HigB is an mRNA-degrading endonuclease, the toxin of the HigAB toxin-antitoxin module in Pseudomonas. The site in question lies mostly on its strands and mixes hydrophobic side chains with charged ones.

Target sequence: MHLLGRDKLGPLKGRDKGLDKWIVSWVSEVIHASWNDSADLLAQFPKAQQIASGIFRFCVVTGNYMIEVRVAFPQRVALITTLITIEESNGH

The binder is an antibody Fv with a heavy chain (HC) and a light chain (LC), each numbered sequentially. Residues labelled HC or LC are the binder's.

Starting design: VH: EVQLVESGGGLVQPGGSLRLSCAASGFTVRDYAMHWVRQAPGKGLEWVASIDIIIGYIYYADSVKGRFTISADTSKNTAYLQMNSLRAEDTAVYYCARGSAPRPNRLEYWGQGTLVTVSS VL: DIQMTQSPSSLSASVGDRVTITCRASQSINNNLAWYQQKPGKAPKLLIYSASSLQSGVPSRFSGSRSGTDFTLTISSLQPEDFATYYCQQEWSEPVTFGQGTKVEIK

Backbone model:
């Protein structure tokens, strides 16, 4: 996929070594993916959530962030639109 | 401040052509989905067409497909609707609308509209 | 295509009344529903997005809710400036589709 909008990941960079490694791996997986439809995407990323037609949220390894991506399958474009910060709730 | 200003509406005979313009300010048209939505007198809202330059897609309502062409000129920060083979049922106020950044089909900002009248 | 069935087509109400407008999607759209207000001679204005989120500058008397494919716009205490036509719209996919509209009139 042609991955666009990578500048939206700027707030995550340099915070944690594990997070930095996850971002590099995730970016590589998306760039090398050839998804024809949402089923291909969800097969590779089974924890991803489809929010709307062509819009997906990916859980970042820490669970504190989600990356929202707009995917145009015929054009083979993946556009990062939003970085979502989730309040820490795991200790309820 | 986000603004959308439509122009190019008017009176035209059936089978005629018009080109509508949507001049945008406060944002770059390249970065958002741009839409045309029309409203016939006393009727509801009808989506007409969409363009998204970054994703590289264009969509049309079935009622206008093959007759209307949506385009954009990033150097002028303007979207267009070329309307050909106009019919009486195309008579409406035509609104330009901008999608939101996270949701292309959330029509966050609207222009004030331009009236197109197709009559003999 | 996703059809949006809006009801009622019109209603009459007094200032201070609680007003409820409903919209049904022909298929699952998750929470991808917007509500717009339109006054005569004016462009539509976004009120609510994602079924229940208020757009910036919208008064808190407006609220939205979802039950499956059924969506509701509620005005808790109708004000004079709220007499308008309201449209639902699905945000899920193209073609973009609207409900037929609900005209809220002075009783």
């Amino acid at each position: 996929m042609h991955l666009l909008g990578r500048d939206k990941l700027g707030p995550l960079k340099g915070r944690d070594k594990g997070l930095d490694k996850w971002i590099v791996s995730w970016v590589s997986e998306v760039i090398h993916a050839s998804w024809n439809d949402s089923a291909d995407l969800l097969a590779q990323f089974p924890k991803a959530q489809q929010i709307a037609s062509g819009i997906f949220r990916f859980c970042v390894v820490t669970g504190n962030y989600m990356i929202e991506v707009r995917v145009a399958f015929p054009q083979r474009v993946a556009l990062i639109t939003t970085l979502i910060t989730i309040e820490e709730s795991n200790g309820h | 401040e986000v603004q959308l200003v439509e122009s190019g509406g008017g009176l035209v005979q059936p089978g005629g052509s018009l080109r509508l313009s949507c001049a945008a300010s406060g944002f770059t048209v390249r970065d958002y989905a741009m839409h045309w939505v029309r409203q016939a007198p006393g009727k509801g809202l009808e989506w007409v067409a969409s363009i998204d330059i970054i994703i590289g897609y264009i969509y049309y309502a079935d009622s206008v497909k093959g007759r209307f062409t949506i385009s954009a000129d990033t150097s002028k920060n303007t979207a267009y609707l070329q309307m050909n083979s106009l019919r009486a049922e195309d008579t409406a106020v035509y609104y330009c609308a901008r999608g939101s950044a996270p949701r292309p089909n959330r029509l966050e900002y609207w222009g004030q509209g331009t009236l197109v009248t197709v009559s003999s | 295509d996703i059809q949006m069935t809006q009801s009622p087509s019109s209603l009459s109400a007094s200032v201070g009344d609680r007003v409820t407008i409903t919209c049904r999607a022909s298929q699952s759209i998750n929470n991808n529903l917007a509500w717009y207000q339109q006054k005569p001679g004016k462009a539509p204005k976004l009120l609510i997005y994602s079924a229940s989120s208020l757009q910036s500058g919208v008064p808190s008397r407006f609220s939205g809710s979802r039950s499956g494919t059924d969506f509701t716009l509620t005005i808790s205490s109708l004000q004079p400036e709220d007499f308008a036509t309201y449209y639902c719209q699905q945000e899920w996919s193209e073609p973009v589709t609207f409900g037929q509209g609900t005209k809220v009139e002075i009783k």

Every structure and binding effect here is a model prediction, not an experimental finding. Each step makes two substitutions in the current lead, the best design so far, and is compared with it. We begin with the starting design as the lead.

Step 1. What do you predict HC D52Q with LC W92R does to target engagement?

Result: Probably much weaker engagement. HC D52, in CDR-H2, forms a salt bridge with target R70. LC W92, in CDR-L3, lies against target Q50, I51, A52 and S53, with a backbone-to-backbone hydrogen bond to S53. The variant cannot be placed reliably, plausibly because it gives up both a charge pair and a broad aromatic surface.

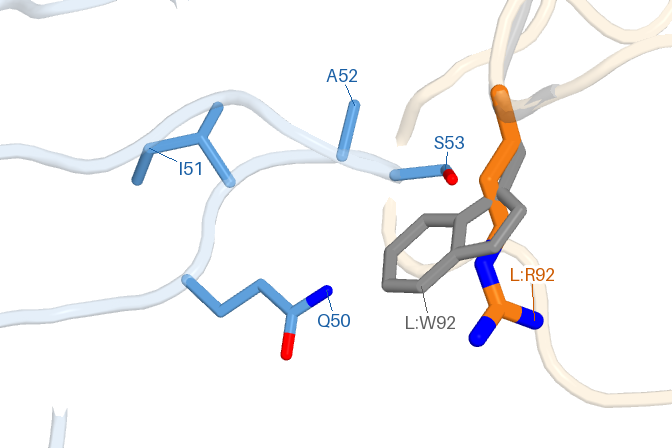
LC W92R laid onto the earlier pose by target Q50, I51, A52 and S53, with old side chains gray, new ones orange and target residues blue. Only one of the repeated predictions is pictured each time, with dashes for its possible hydrogen bonds; the text counts only contacts that most of the models share.

Step 2. Assume HC I55V and HC R103Q are introduced. Is binding predicted to drop?

Result: Yes, it is predicted to drop sharply. HC I55 nestles against target R70, A72, V77 and L79. HC R103, in CDR-H3, touches target I55 and pairs with E68, though close to the like-charged R57. Valine is shorter and glutamine is neutral, and either change could explain why no dependable pose emerges.

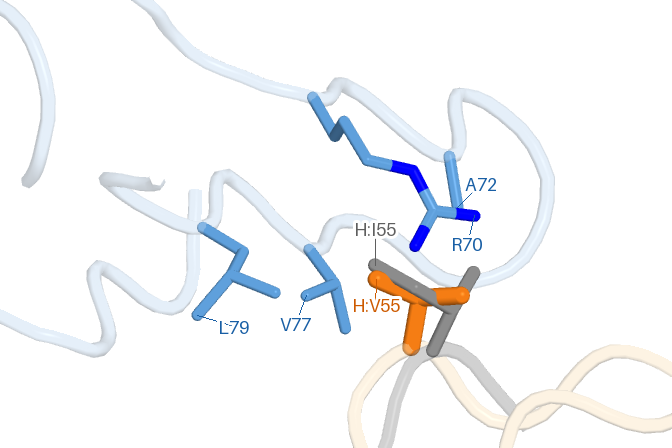
HC I55V beside target R70, A72, V77 and L79.

Step 3. Should we expect LC W92L with LC S93L to leave binding intact, or change it?

Result: The prediction is a large change for the worse, with no settled binding mode. LC S93 only grazes target S53, so suspicion falls on LC W92. Leucine is hydrophobic but may be too small to cover the same stretch.

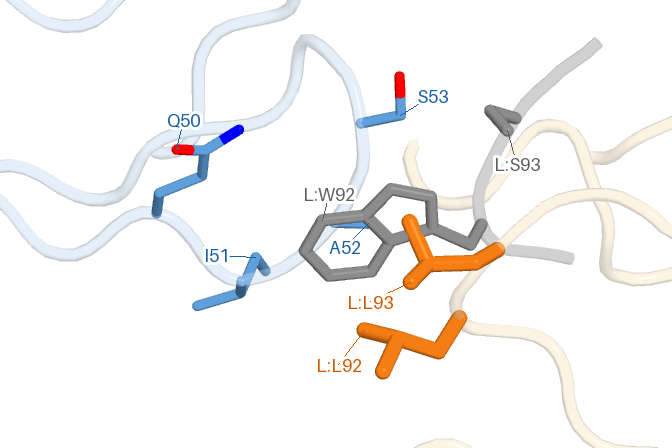
LC W92L and S93L beside target Q50, I51, A52 and S53.

Step 4. Claim: LC N30H with LC W92L makes a better binder than the current lead. Agree or disagree?

Result: Disagree; it is predicted to bind far worse, and its placement is uncertain. LC N30, in CDR-L1, only brushes target Q50 and I51. Tryptophan loss is the common thread with steps 1 and 3, though it is never tested alone.

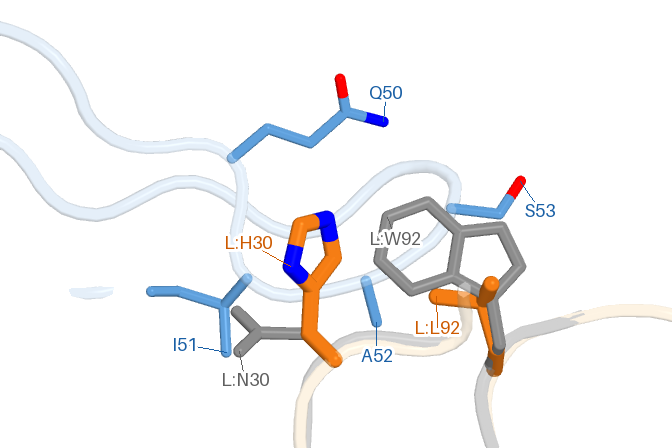
LC W92L and N30H laid onto the earlier pose by target Q50, I51, A52 and S53.

Step 5. What's the effect of HC I54L with HC P102T on binding?

Result: Positive, by prediction, and this becomes the current lead. At HC 54, leucine keeps isoleucine's contact with target L79 and also reaches L4. HC P102 skims target I55, E68, T81 and T82, whereas threonine settles against T82. Closer packing at either position could be responsible.

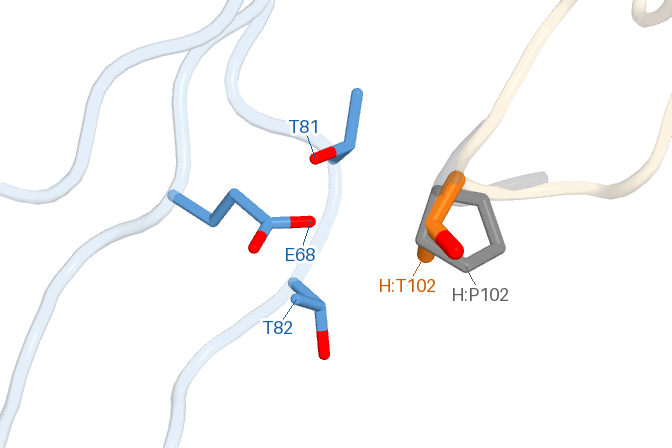
HC P102T beside target E68, T81 and T82.

Step 6. What consequence do you predict for LC N30F with LC S93L?

Result: Probably far weaker engagement, with no trustworthy pose. The original residues make only glancing contact, LC N30 with target I51 and LC S93 with target S53, so lost contacts explain little. Bulky hydrophobic groups may fit poorly at this edge.

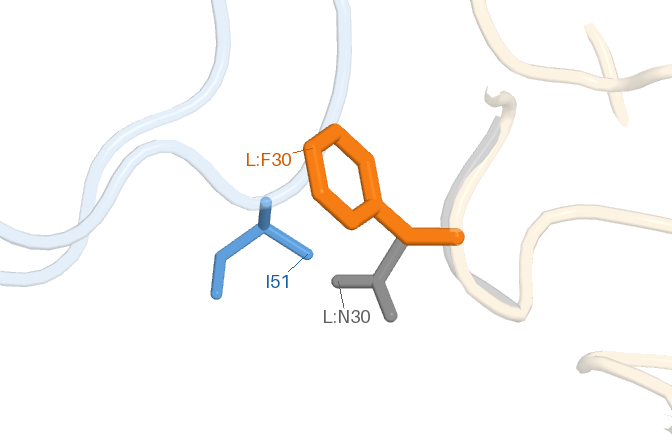
LC N30F laid onto the earlier pose by target I51.

Step 7. Suppose we introduce HC R103Q and LC N32L. Is binding predicted to drop?

Result: Yes, steeply, and the model finds no convincing complex. Glutamine cannot replace HC R103's salt bridge to target E68. LC N32 hydrogen-bonds to the backbone of target I51, which a leucine side chain cannot do.

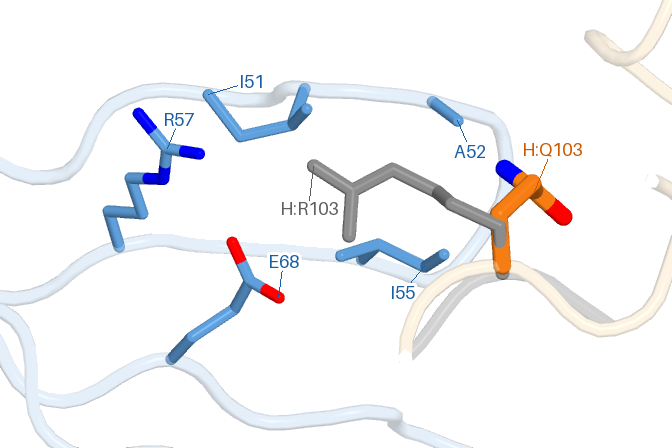
HC R103Q laid onto the earlier pose by target I51, A52, I55, R57 and E68.

Step 8. Will HC A101V with HC P104W leave binding intact, or change it?

Result: Change it, for the worse, the model predicts. HC 101 still just grazes target T81, and tryptophan at HC 104 meets target R70 as proline does. Elsewhere, HC I55 loses target A72, and LC W92 loses target Q50 and S53. Added bulk in CDR-H3 may nudge the binder out of its seat.

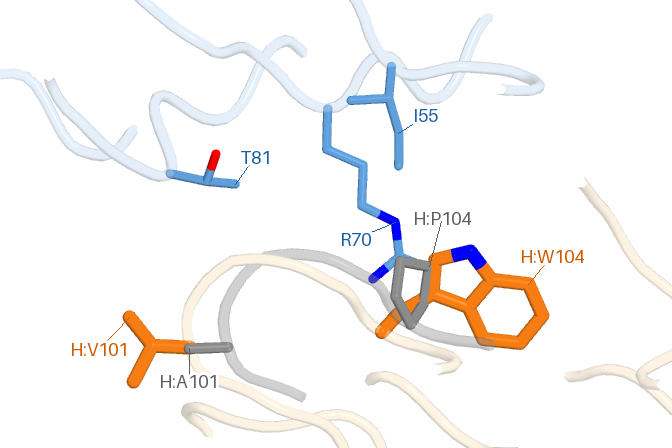
HC P104W and A101V beside target I55, R70 and T81.

Step 9. Claim: HC R103V with LC N32M improves on the current lead. Agree or disagree?

Result: Disagree; predicted binding is much worse, with no reliable placement. As in step 7, the side chains that bond to target E68 and the I51 backbone are both gone. Hydrophobic replacements apparently do not compensate.

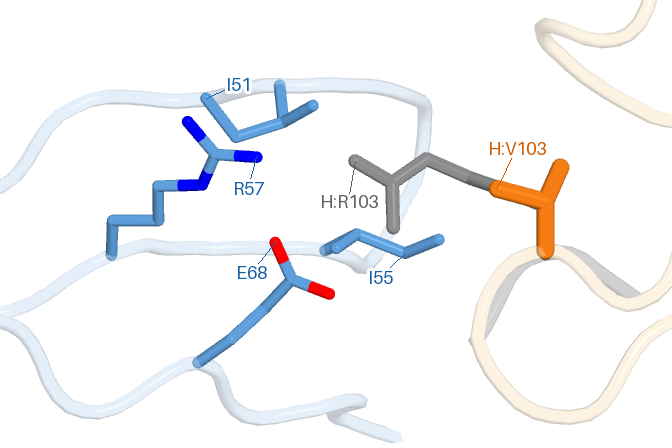
HC R103V laid onto the earlier pose by target I51, I55, R57 and E68.

Step 10. What's the effect of HC Y57H with HC P104A on binding?

Result: Strongly negative in the model, which cannot settle on a pose. HC Y57 hydrogen-bonds to the backbone of target V71 and rests against A72 and Q75, while HC P104 leans on target R70. Histidine has less reach and alanine may loosen the loop, but their effects cannot be separated.

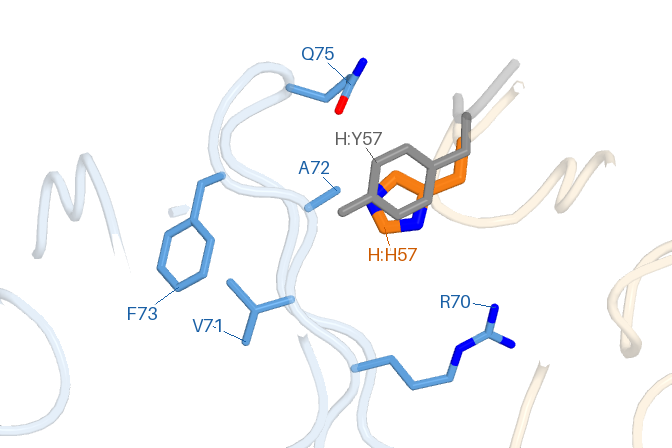
HC Y57H beside target R70, V71, A72, F73 and Q75.

Step 11. What do you predict for HC G56E with HC Y57F?

Result: Probably about the same engagement, so the current lead stays. Glutamate at HC 56 keeps glycine's backbone hydrogen bond to target Q75. Phenylalanine at HC 57 still touches Q75 but loses A72 and the V71 hydrogen bond. That bond looks dispensable, unless the glutamate offsets its loss.

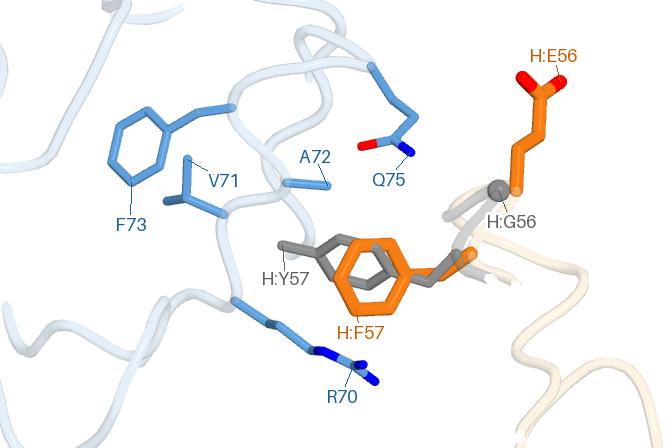
HC Y57F and G56E beside target R70, V71, A72, F73 and Q75.

Step 12. Assume HC D52E and HC G56M go in. Is binding predicted to drop?

Result: No, it's predicted to rise, and both substitutions are carried forward. The longer acid at HC 52 keeps the salt bridge to target R70. Methionine keeps the backbone bond to target Q75 and adds side-chain packing there. LC E94 now pairs with R70 too. These gains seem to outweigh the contacts lost between HC L54 and target L4, and between HC P104 and R70.

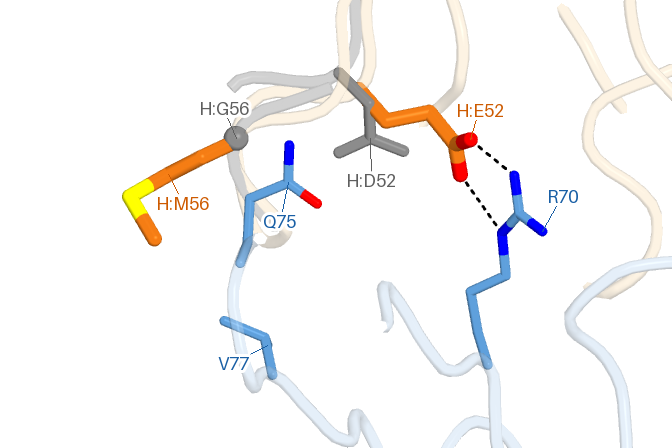
HC G56M and D52E beside target R70, Q75 and V77.

Step 13. Should we expect HC P104D with LC S50N to preserve binding, or change it?

Result: Expect a large change for the worse, with no credible modelled pose. HC P104 now sits against target I55, while LC S50, in CDR-L2, has no consistent contact. Aspartate would put a charge by a hydrophobic side chain and remove proline's rigidity, making it the likelier cause.

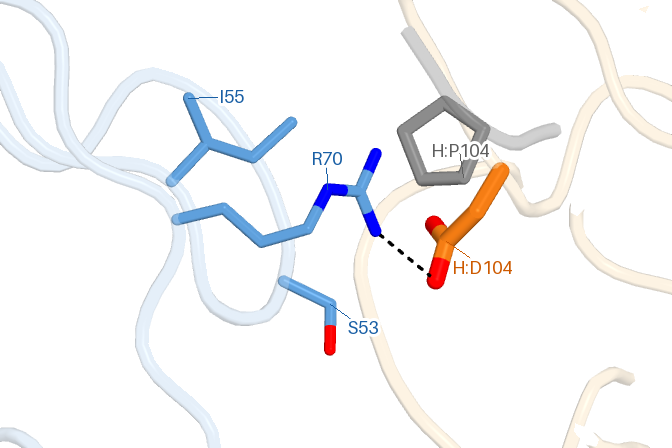
HC P104D beside target S53, I55 and R70.

Step 14. Claim: HC L54F with LC N30A binds better than the current lead. Agree or disagree?

Result: Disagree; it is predicted to bind worse. Phenylalanine keeps target L79 and regains L4, while alanine gives up LC N30's faint contact with target Q50 and I51. The contacts do not readily explain the decline.

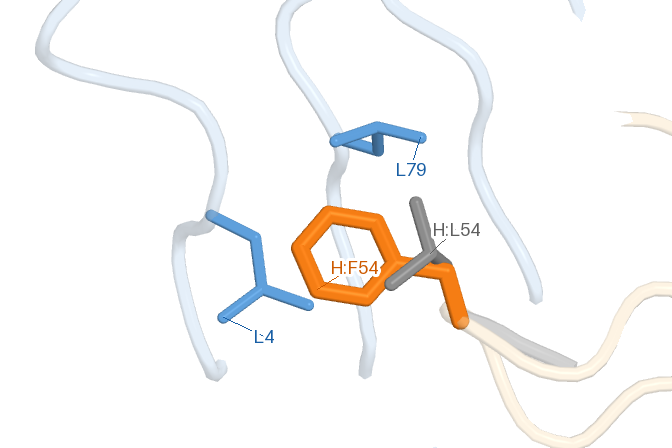
HC L54F beside target L4 and L79.

Step 15. What's the effect of HC I55L with LC S93N?

Result: Strongly negative for predicted binding. Leucine keeps target R70, A72 and V77 but loses L79, and LC 93 still only brushes target S53. HC P104 regains target R70, which is not enough. Isoleucine's particular branching may be what fits this patch.

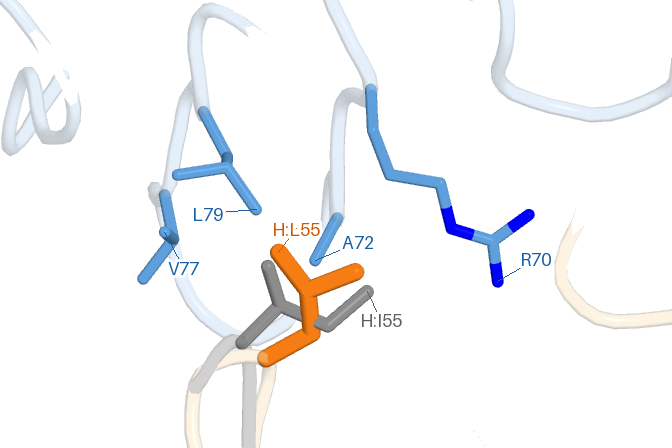
HC I55L beside target R70, A72, V77 and L79.

Step 16. What do you predict HC Y57T with HC S100E does to engagement?

Result: Probably stronger engagement, and this becomes the current lead. By this stage HC Y57 only skims target R70, A72 and Q75, and threonine lightly touches the latter two. Neither residue at HC 100 makes a lasting target contact, so the contacts leave the gain unexplained.

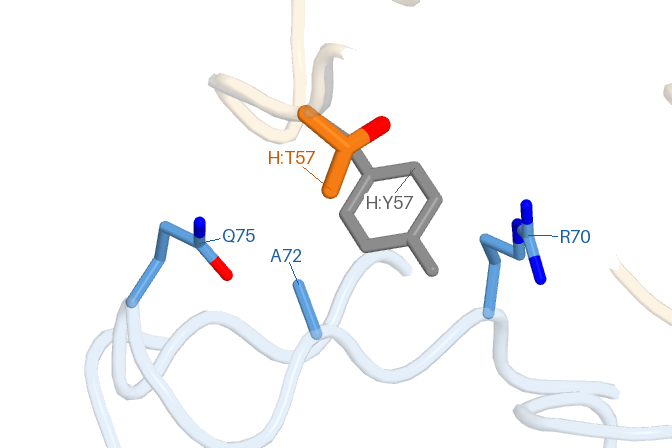
HC Y57T beside target R70, A72 and Q75.

Step 17. Assume HC R103K and LC E94V are introduced. Is binding predicted to drop?

Result: Yes, it is predicted to drop. Lysine keeps the positive charge but loses the salt bridge to target E68, merely grazing I51 and I55. Valine removes LC E94's salt bridge to target R70. Either loss could matter.

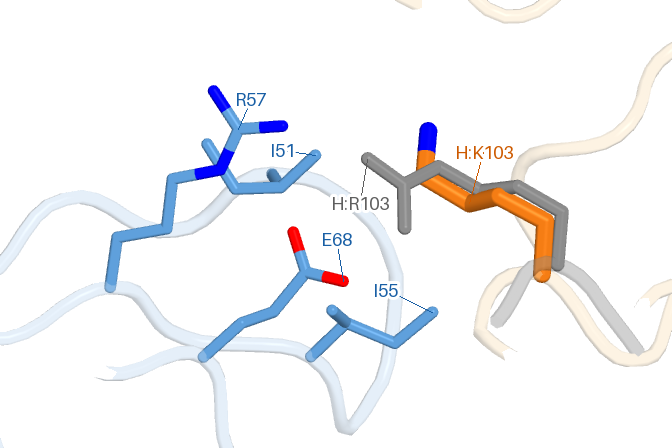
HC R103K beside target I51, I55, R57 and E68.

The best design overall comes from step 16 and carries HC D52E, I54L, G56M, Y57T, S100E and P102T, with the LC unchanged. It is predicted to bind far better than the start, with a confidently modelled interface.

Final design: VH: EVQLVESGGGLVQPGGSLRLSCAASGFTVRDYAMHWVRQAPGKGLEWVASIEILIMTIYYADSVKGRFTISADTSKNTAYLQMNSLRAEDTAVYYCARGEATRPNRLEYWGQGTLVTVSS VL: DIQMTQSPSSLSASVGDRVTITCRASQSINNNLAWYQQKPGKAPKLLIYSASSLQSGVPSRFSGSRSGTDFTLTISSLQPEDFATYYCQQEWSEPVTFGQGTKVEIK

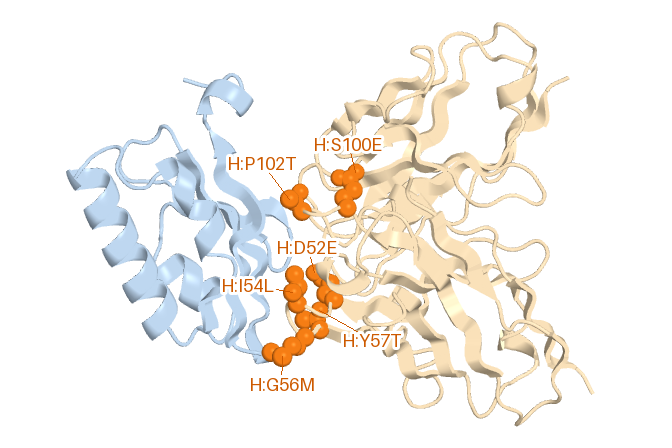
The final complex, with the target pale blue, the binder pale orange and side chains that differ from the start as orange spheres.

So what does HigB want from a binder? Substitutions always come in pairs here, so each preference is an inference. The predictions favor complementary charges: acids at HC 52 and LC 94 for target R70, and arginine at HC 103 for target E68, despite nearby R57. They favor closely fitted aliphatic side chains, with HC I55 against target A72, V77 and L79, and HC L54 beside L79. Along target Q50 to S53, they favor the broad ring of LC W92 and the backbone-binding amide of LC N32. HC M56 against target Q75, HC T102 against T82 and HC P104 against I55 and R70 complete the interface.

The predictions argue against removing those salt bridges, replacing LC W92 or HC P104, and adding hydrophobic bulk at LC 30 or 93. Even conservative swaps deserve caution, since the variants with valine or leucine at HC 55, or lysine at HC 103, are all predicted to bind less well.